The target is a response regulator.

Target sequence: MDISNNNQKKILLVEDDDNLANVYLARLEVEGFIVRRVPNGEDALASAIEFKPDLVLLDVMMPKVSGFDVLDILRNTPETANLKIIMLTALSQDNDKARANQLGADDYLVKSQVVIADVVDRIKSQLGVND

Starting nanobody binder, numbered sequentially along the chain: EVQVVESGGGLVQPGGSLRLSCAASGFTLDTDGLWLGWYRQAPGNQHERVAIIFKFDITYYPDSVKGRFTISRDNAKNTGYLQMNSLKSEDTAVYYCATKVRLGGGKPTYYWGQGTQVTVSS

The predicted pose of the binder on its target:
């Protein structure tokens, strides 16, 4: 018997760095989440519709389709407009944070300023999941 | 006056093909539209999205139509299309095109057509 939470939450991890993605995958699965990873913004749009996640953990700096593009489009697509979206990115400037907020991000985490436990806590907070 | 209008519906035999059109006016599909989608509704059912094309020409299709339906846009005609091949009786529905449009930096707004009937029957 792994995690015995009948209301298991689904997380879409959008991260192009395979090593970092594997670290988050392993930790989030231990925390009892159902996790799907996609490596780019293109796959994130389709997967958000198909996978129907409860939360998206979204990198900004991706080639071709950025996390800002994904955020903007998801907020304006009916099936995904109300998804919880946490930005997890290396970008730390105030104007990047403001842009994410204006586009409708629920939270903004700077990779250099957080450890993985912080990210897990913020995910749980957004989903209303008790420890 | 921003609007989308569907056309191209009709009666077709199983295994046949139809091409639906979604003519846009009052905005530019590929620059002002955040996405263009095709939805269908059979009697007694909720709307099902059968195709969507996002900015950057990224598309999504549910398994029920994947490989049979293709969404596209023609920028010169400001028109979206749904090519439907290998049609089945379960594809019988009213088909709607829909979009979300951002003009002048304002809030994006939904626009939804009146629908076109597709009937697949022998």
């Amino acid at each position: 018997m792994d995690i015995s939470n009948n209301n298991q939450k689904k997380i879409l991890l959008v991260e192009d760095d395979d090593n970092l993605a594997n670290v988050y995958l392993a930790r989030l699965e231990v925390e009892g989440f159902i996790v799907r990873r996609v490596p780019n913004g293109e796959d994130a749009l389709a997967s958000a519709i198909e996978f129907k996640p409860d939360l998206v953990l979204l990198d900004v700096m991706m080639p071709k389709v950025s996390g800002f593009d994904v955020l903007d489009i998801l907020r304006n697509t009916p099936e995904t407009a109300n998804l919880k979206i946490i930005m997890l990115t290396a970008l730390s400037q105030d104007n990047d944070k403001a842009r994410a907020n204006q586009l409708g991000a629920d939270d903004y985490l700077v990779k250099s300023q957080v450890v993985i436990a912080d990210v897990v806590d913020r995910i749980k907070s957004q989903l209303g999941v008790n420890d | 006056e921003v609007q989308v209008v569907e056309s191209g519906g009709g009666l077709v035999q199983p295994g046949g093909s139809l091409r639906l059109s979604c003519a846009a006016s009052g905005f530019t599909l590929d620059t002002d539209g955040l996405w263009l989608g095709w939805y269908r509704q059979a009697p007694g059912n909720q709307h099902e999205r059968v195709a969507i094309i996002f900015k950057f020409d990224i598309t999504y299709y549910p398994d029920s139509v994947k490989g049979r339906f293709t969404i596209s846009r023609d920028n010169a005609k400001n028109t979206g299309y749904l090519q439907m091949n290998s049609l089945k009786s379960e594809d019988t529905a009213v088909y709607y095109c829909a979009t979300k449009v951002r003009l002048g930096g304002g809030k994006p707004t939904y626009y939804w057509g009146q629908g076109t009937q597709v009937t697949v029957s022998s």

All structures and outcomes here are computed predictions, with nothing measured in a lab.

Q: The binder's F54, in CDR2, rests against target residues L45, I49, I73 and T77. What does F54I do?

A: The mutant underperforms the starting design in silico, and it cannot be placed reliably on the target. Isoleucine is also hydrophobic, but probably cannot span this largely nonpolar patch as the aromatic ring does.

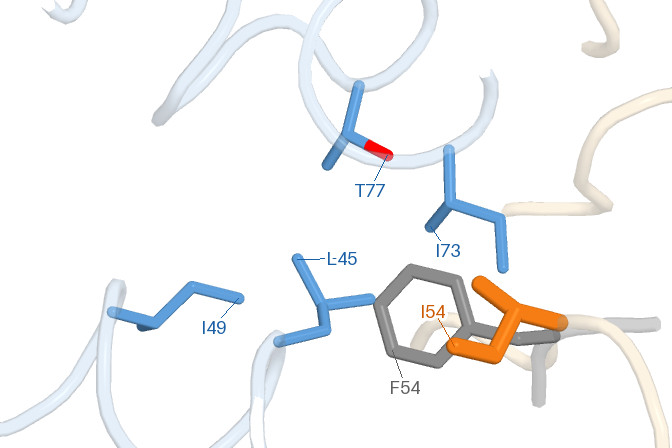
F54I, with the old side chain in gray, the new one in orange, and target residues L45, I49, I73 and T77 in blue. These views use one predicted model apiece and draw its polar contacts as dashes; a bond that most other predictions lack is treated as absent in the text.

Q: The binder's Y60 (CDR2) touches target I49, and its R102 (CDR3) forms a salt bridge with target D72. How do Y60K and R102K fare together?

A: They come out behind in the prediction, leaving the binding geometry uncertain. Lysine may cover target I49 poorly, or pair with D72 less well than arginine does. Either swap could be responsible.

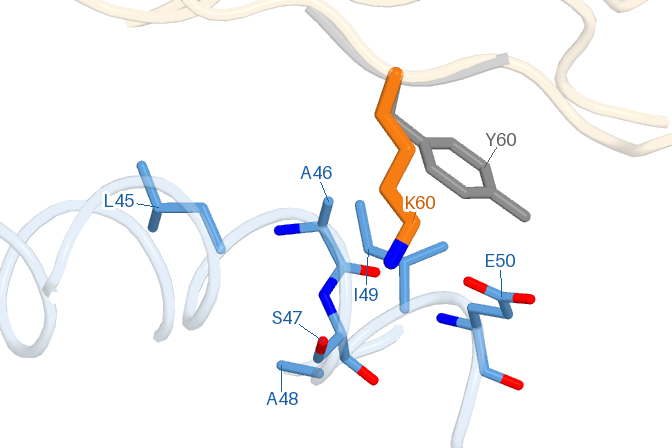
Y60K, overlaid on the earlier design's pose, near target A46, I49 and E50.

Q: The binder's I52 (CDR2) grazes target T77, while its K100 (CDR3) lies against target N76 and hydrogen-bonds to it. What follows from I52L with K100I?

A: The prediction is about level, so neither swap is kept. L52 brushes target I49, and I100 meets target N76 without the hydrogen bond. Elsewhere, binder W35 and Y39 gain hydrogen bonds to target T77 and E79, respectively, which may offset that loss.

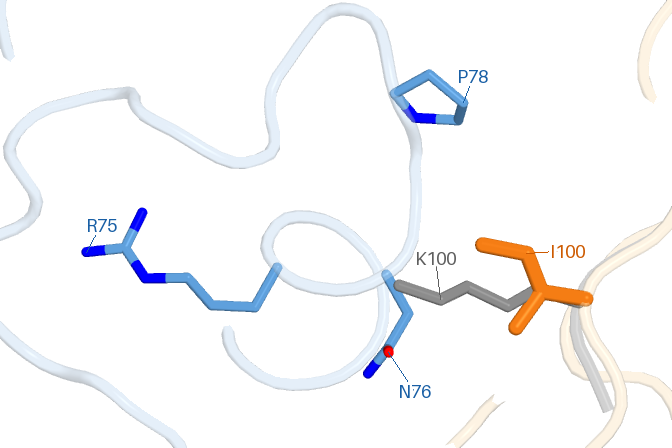
K100I beside target R75, N76 and P78.

Q: The binder's F56 (CDR2) contacts target V65 and D69, and its R102 pairs with target D72. What happens with F56I and R102K?

A: The pair is predicted to destabilize the complex, and no dependable arrangement emerges. Losing the ring, shortening the charged side chain, or both may be the cause.

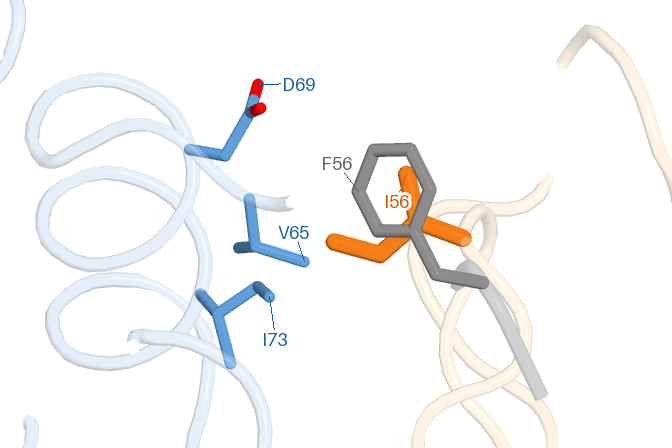
F56I with target V65, D69 and I73.

Q: In CDR3, the binder's Y110 sits against target P78. How does Y110W compare?

A: It ties in silico with the best design so far and is set aside. Tryptophan also rests on P78, so the larger ring apparently adds little.

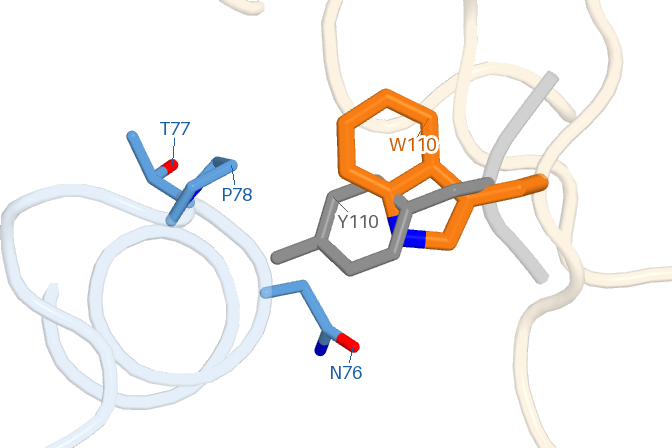
Y110W near target N76, T77 and P78.

Q: The binder's I58 (CDR2) leans on target E42 and L45. What is the effect of I58Y?

A: This mutant is expected to be a weaker binder. Its position on the target is unclear, but a long aromatic side chain may fit this helical surface less well than compact isoleucine.

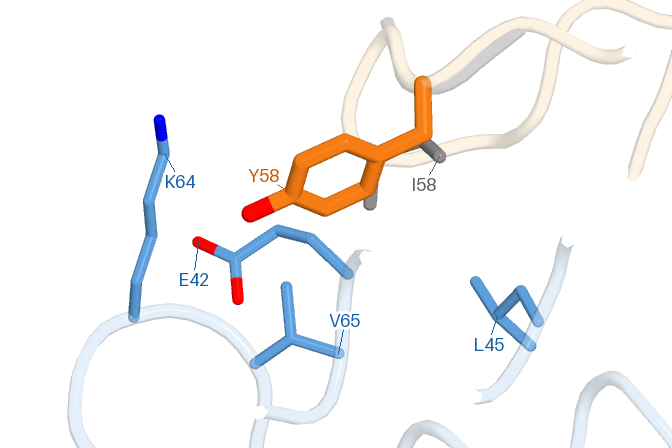
I58Y, superimposed on the earlier design's pose, with target E42, L45, K64 and V65.

Q: The binder's G33 (CDR1) makes no lasting contact with the target. Does G33V change anything?

A: It comes out ahead in the prediction and becomes the best design so far. Valine makes no lasting contact either, so the contacts do not explain the gain. It might restrain the loop carrying binder L34 and W35.

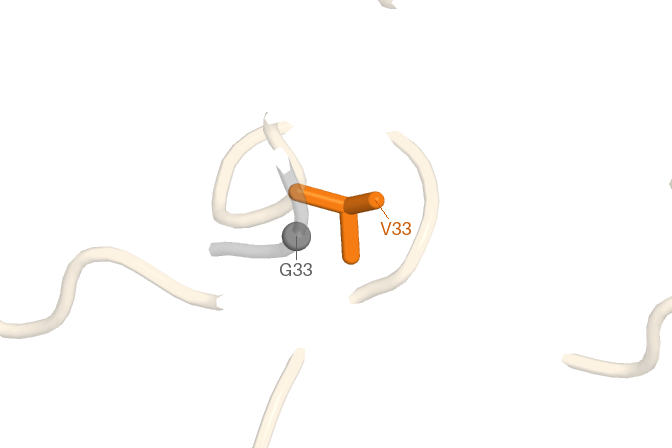
G33V, with no target residue close enough to draw.

Q: With G33V in place, the binder's K55 (CDR2) skims target D69 and I73, and its Y60 lies across target A46, I49 and E50. What do K55P and Y60F do?

A: Together they underperform the best design so far in silico, with no clear binding mode. Proline may distort the backbone between binder F54 and F56, or the tyrosine hydroxyl may matter near target E50.

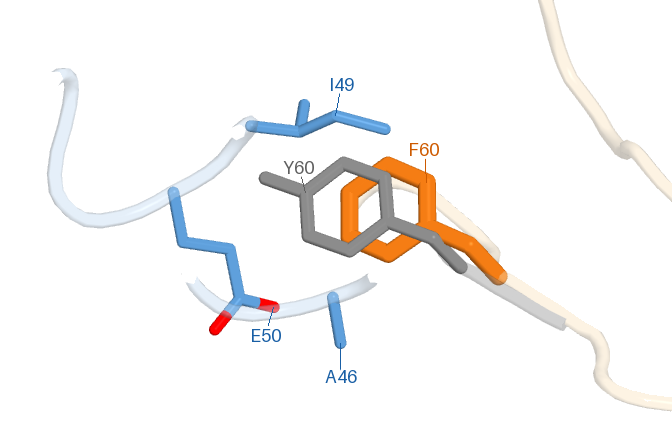
Y60F alongside target A46, I49 and E50.

Q: The binder's R102 still forms its salt bridge with target D72. How does R102Y fare alone?

A: It falls far behind in the prediction and has no trustworthy placement. Neutral tyrosine cannot form a salt bridge, which suggests that arginine's pairing with D72 matters.

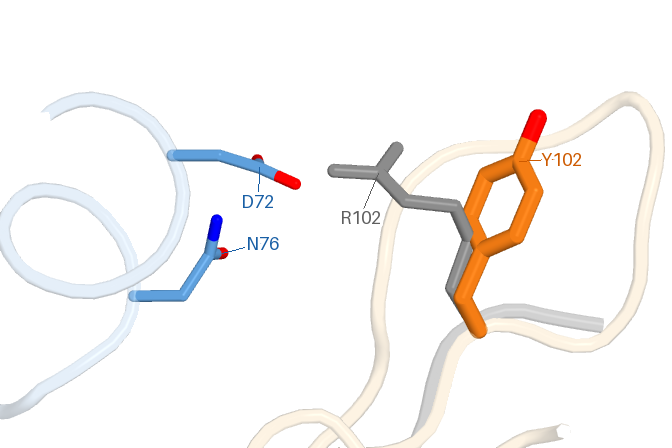
R102Y, laid over the earlier design's pose, with target D72 and N76.

Q: The binder's L34 (CDR1) touches target N76, and its I58 touches target E42. What comes of L34P with I58F?

A: A much weaker binder is expected, and the new contacts cannot be assigned. Proline could bend CDR1, and a ring at binder position 58 may again fit badly, but the two effects cannot be separated.

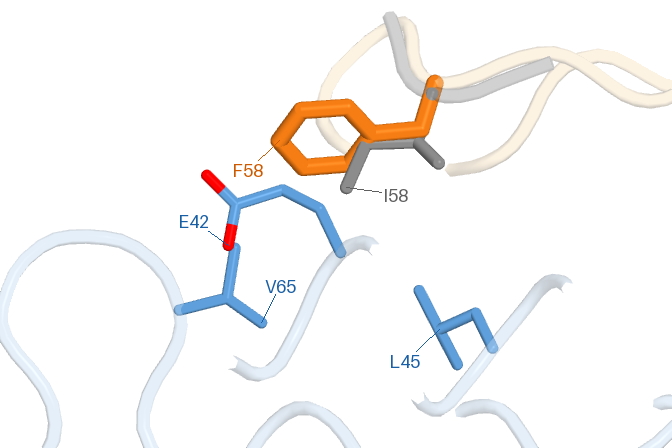
I58F near target E42, L45 and V65.

Q: The binder's P108 (CDR3) presses against target N76. What does P108A do?

A: The swap is predicted to stabilize the complex, and it joins G33V in the best design so far. Alanine only grazes N76, so added contact is not the explanation. Removing proline's backbone constraint may let CDR3 settle more favorably.

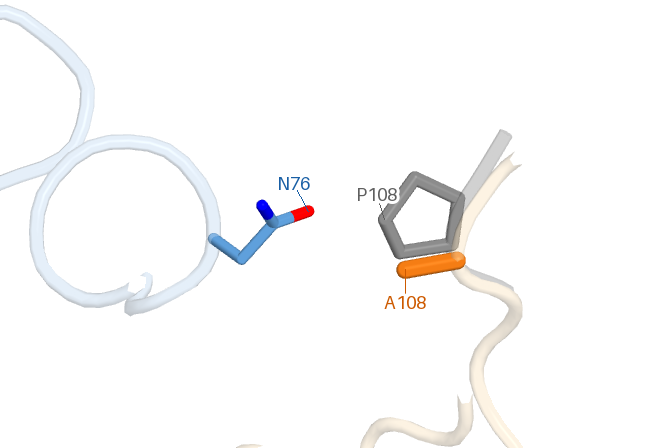
P108A next to target N76.

Q: The binder's W35 (CDR1) hydrogen-bonds to the backbone of target N76 and rests on target T77 and P78. Its F56 contacts target V65 and D69. What about W35Y with F56K?

A: This mutant underperforms by a wide margin in silico, and where it sits is uncertain. Tyrosine may miss the hydrogen bond made by tryptophan's ring nitrogen, while lysine may cover nonpolar V65 poorly.

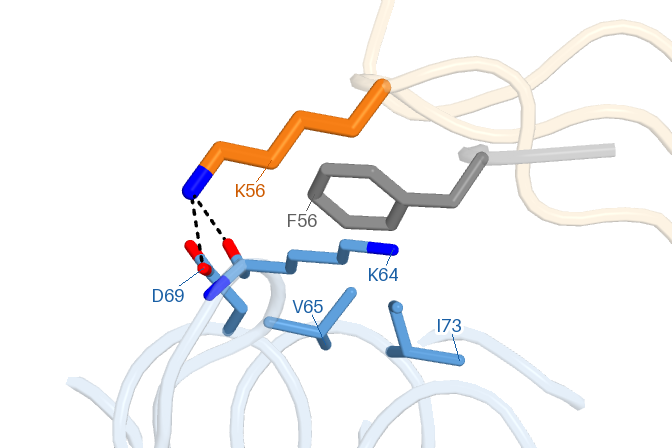
F56K among target K64, V65, D69 and I73.

Q: The binder's K100 hydrogen-bonds to target N76, while its Y110 now has no consistent target contact. How do K100S and Y110E perform?

A: They come out far ahead in the prediction, and both are carried forward with G33V and P108A. S100 only brushes target N76, E110 skims target P78, and binder A108 now sits against N76. These modest contacts hardly explain so large a gain. Less bulk or less positive charge in CDR3 may help, but neither swap can be credited alone.

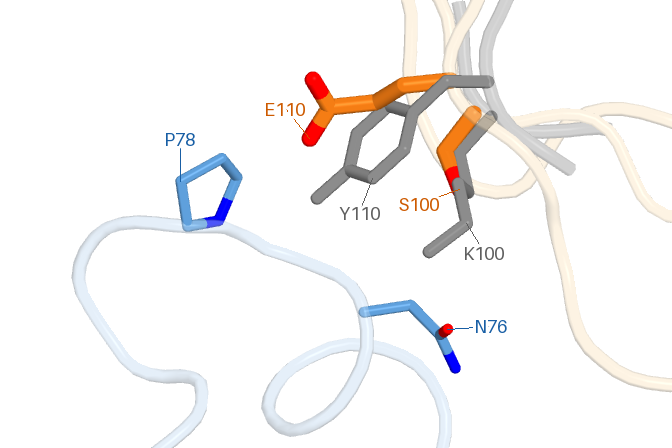
K100S and Y110E with target N76 and P78.

Q: The binder's T28 (CDR1) has no persistent contact with the target. What is the result of T28S?

A: The prediction is essentially unchanged, and threonine stays. Serine also lacks a regular partner on the target, which probably explains why this conservative swap matters little.

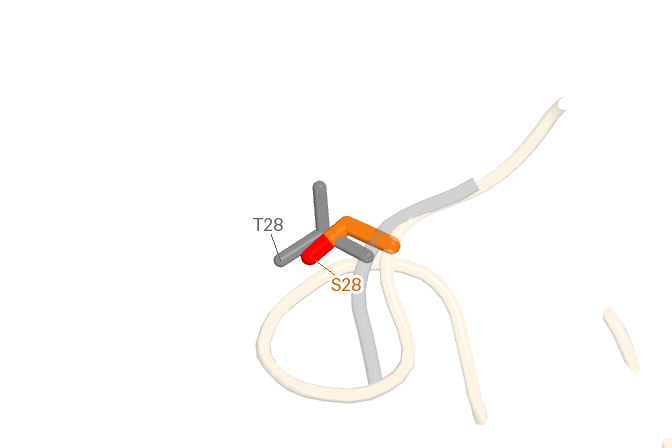
T28S, with no target residue near enough to show.

Q: The binder's F56 now covers target V65, D69 and I73, and its I58 meets target E42 and L45. What happens with F56W and I58Y?

A: The pair is predicted to destabilize the complex greatly. W56 keeps the same target partners, while Y58 gains a hydrogen bond to target E42 but loses contact with L45. The new bond may not make up for lost hydrophobic packing, or the two larger side chains may crowd CDR2.

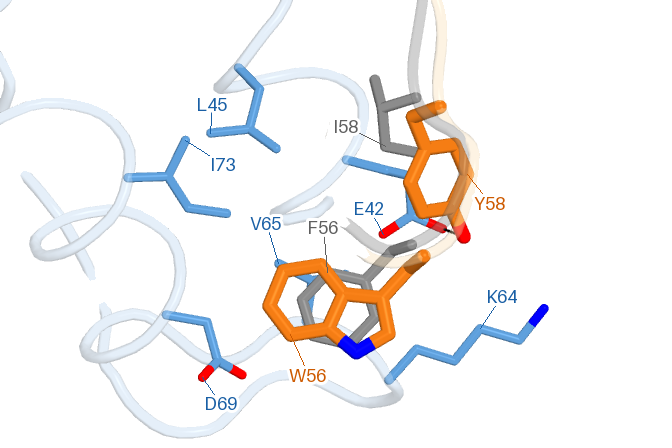
F56W and I58Y with target E42, L45, V65, D69 and I73.

The best design overall carries G33V, K100S, P108A and Y110E. It far outperforms the starting design in silico, although its predicted interface is only moderately confident.

Final sequence: EVQVVESGGGLVQPGGSLRLSCAASGFTLDTDVLWLGWYRQAPGNQHERVAIIFKFDITYYPDSVKGRFTISRDNAKNTGYLQMNSLKSEDTAVYYCATSVRLGGGKATEYWGQGTQVTVSS

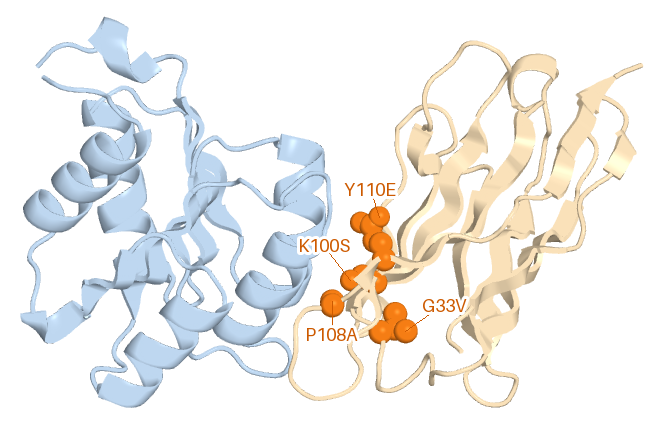
The whole final complex, with the target in pale blue, the binder in pale orange, and side chains that differ from the start as orange spheres.

Against this target, the predictions favor a binder whose CDR2 covers the helices with hydrophobic side chains. Aromatic F54 spans target L45, I49, I73 and T77, and compact I58 meets target E42 and L45. Binder F56, on target V65, D69 and I73, and binder Y60, on target I49 and E50, also seem worth keeping, though they change only in paired swaps. Arginine at binder position 102 supplies the salt bridge to target D72. The target's N76 to E79 stretch is held by binder L34, A108 and W35, with its backbone hydrogen bond, and by the untested framework residue R49, which pairs with E79.

The predicted gains lie around these contacts, with valine at binder position 33, alanine at 108, and serine at 100 combined with glutamate at 110. The predictions disfavor isoleucine at binder position 54, aromatic rings at 58 and replacing the arginine at 102. Less certainly, they also disfavor replacing binder W35 or putting proline at 34 or 55.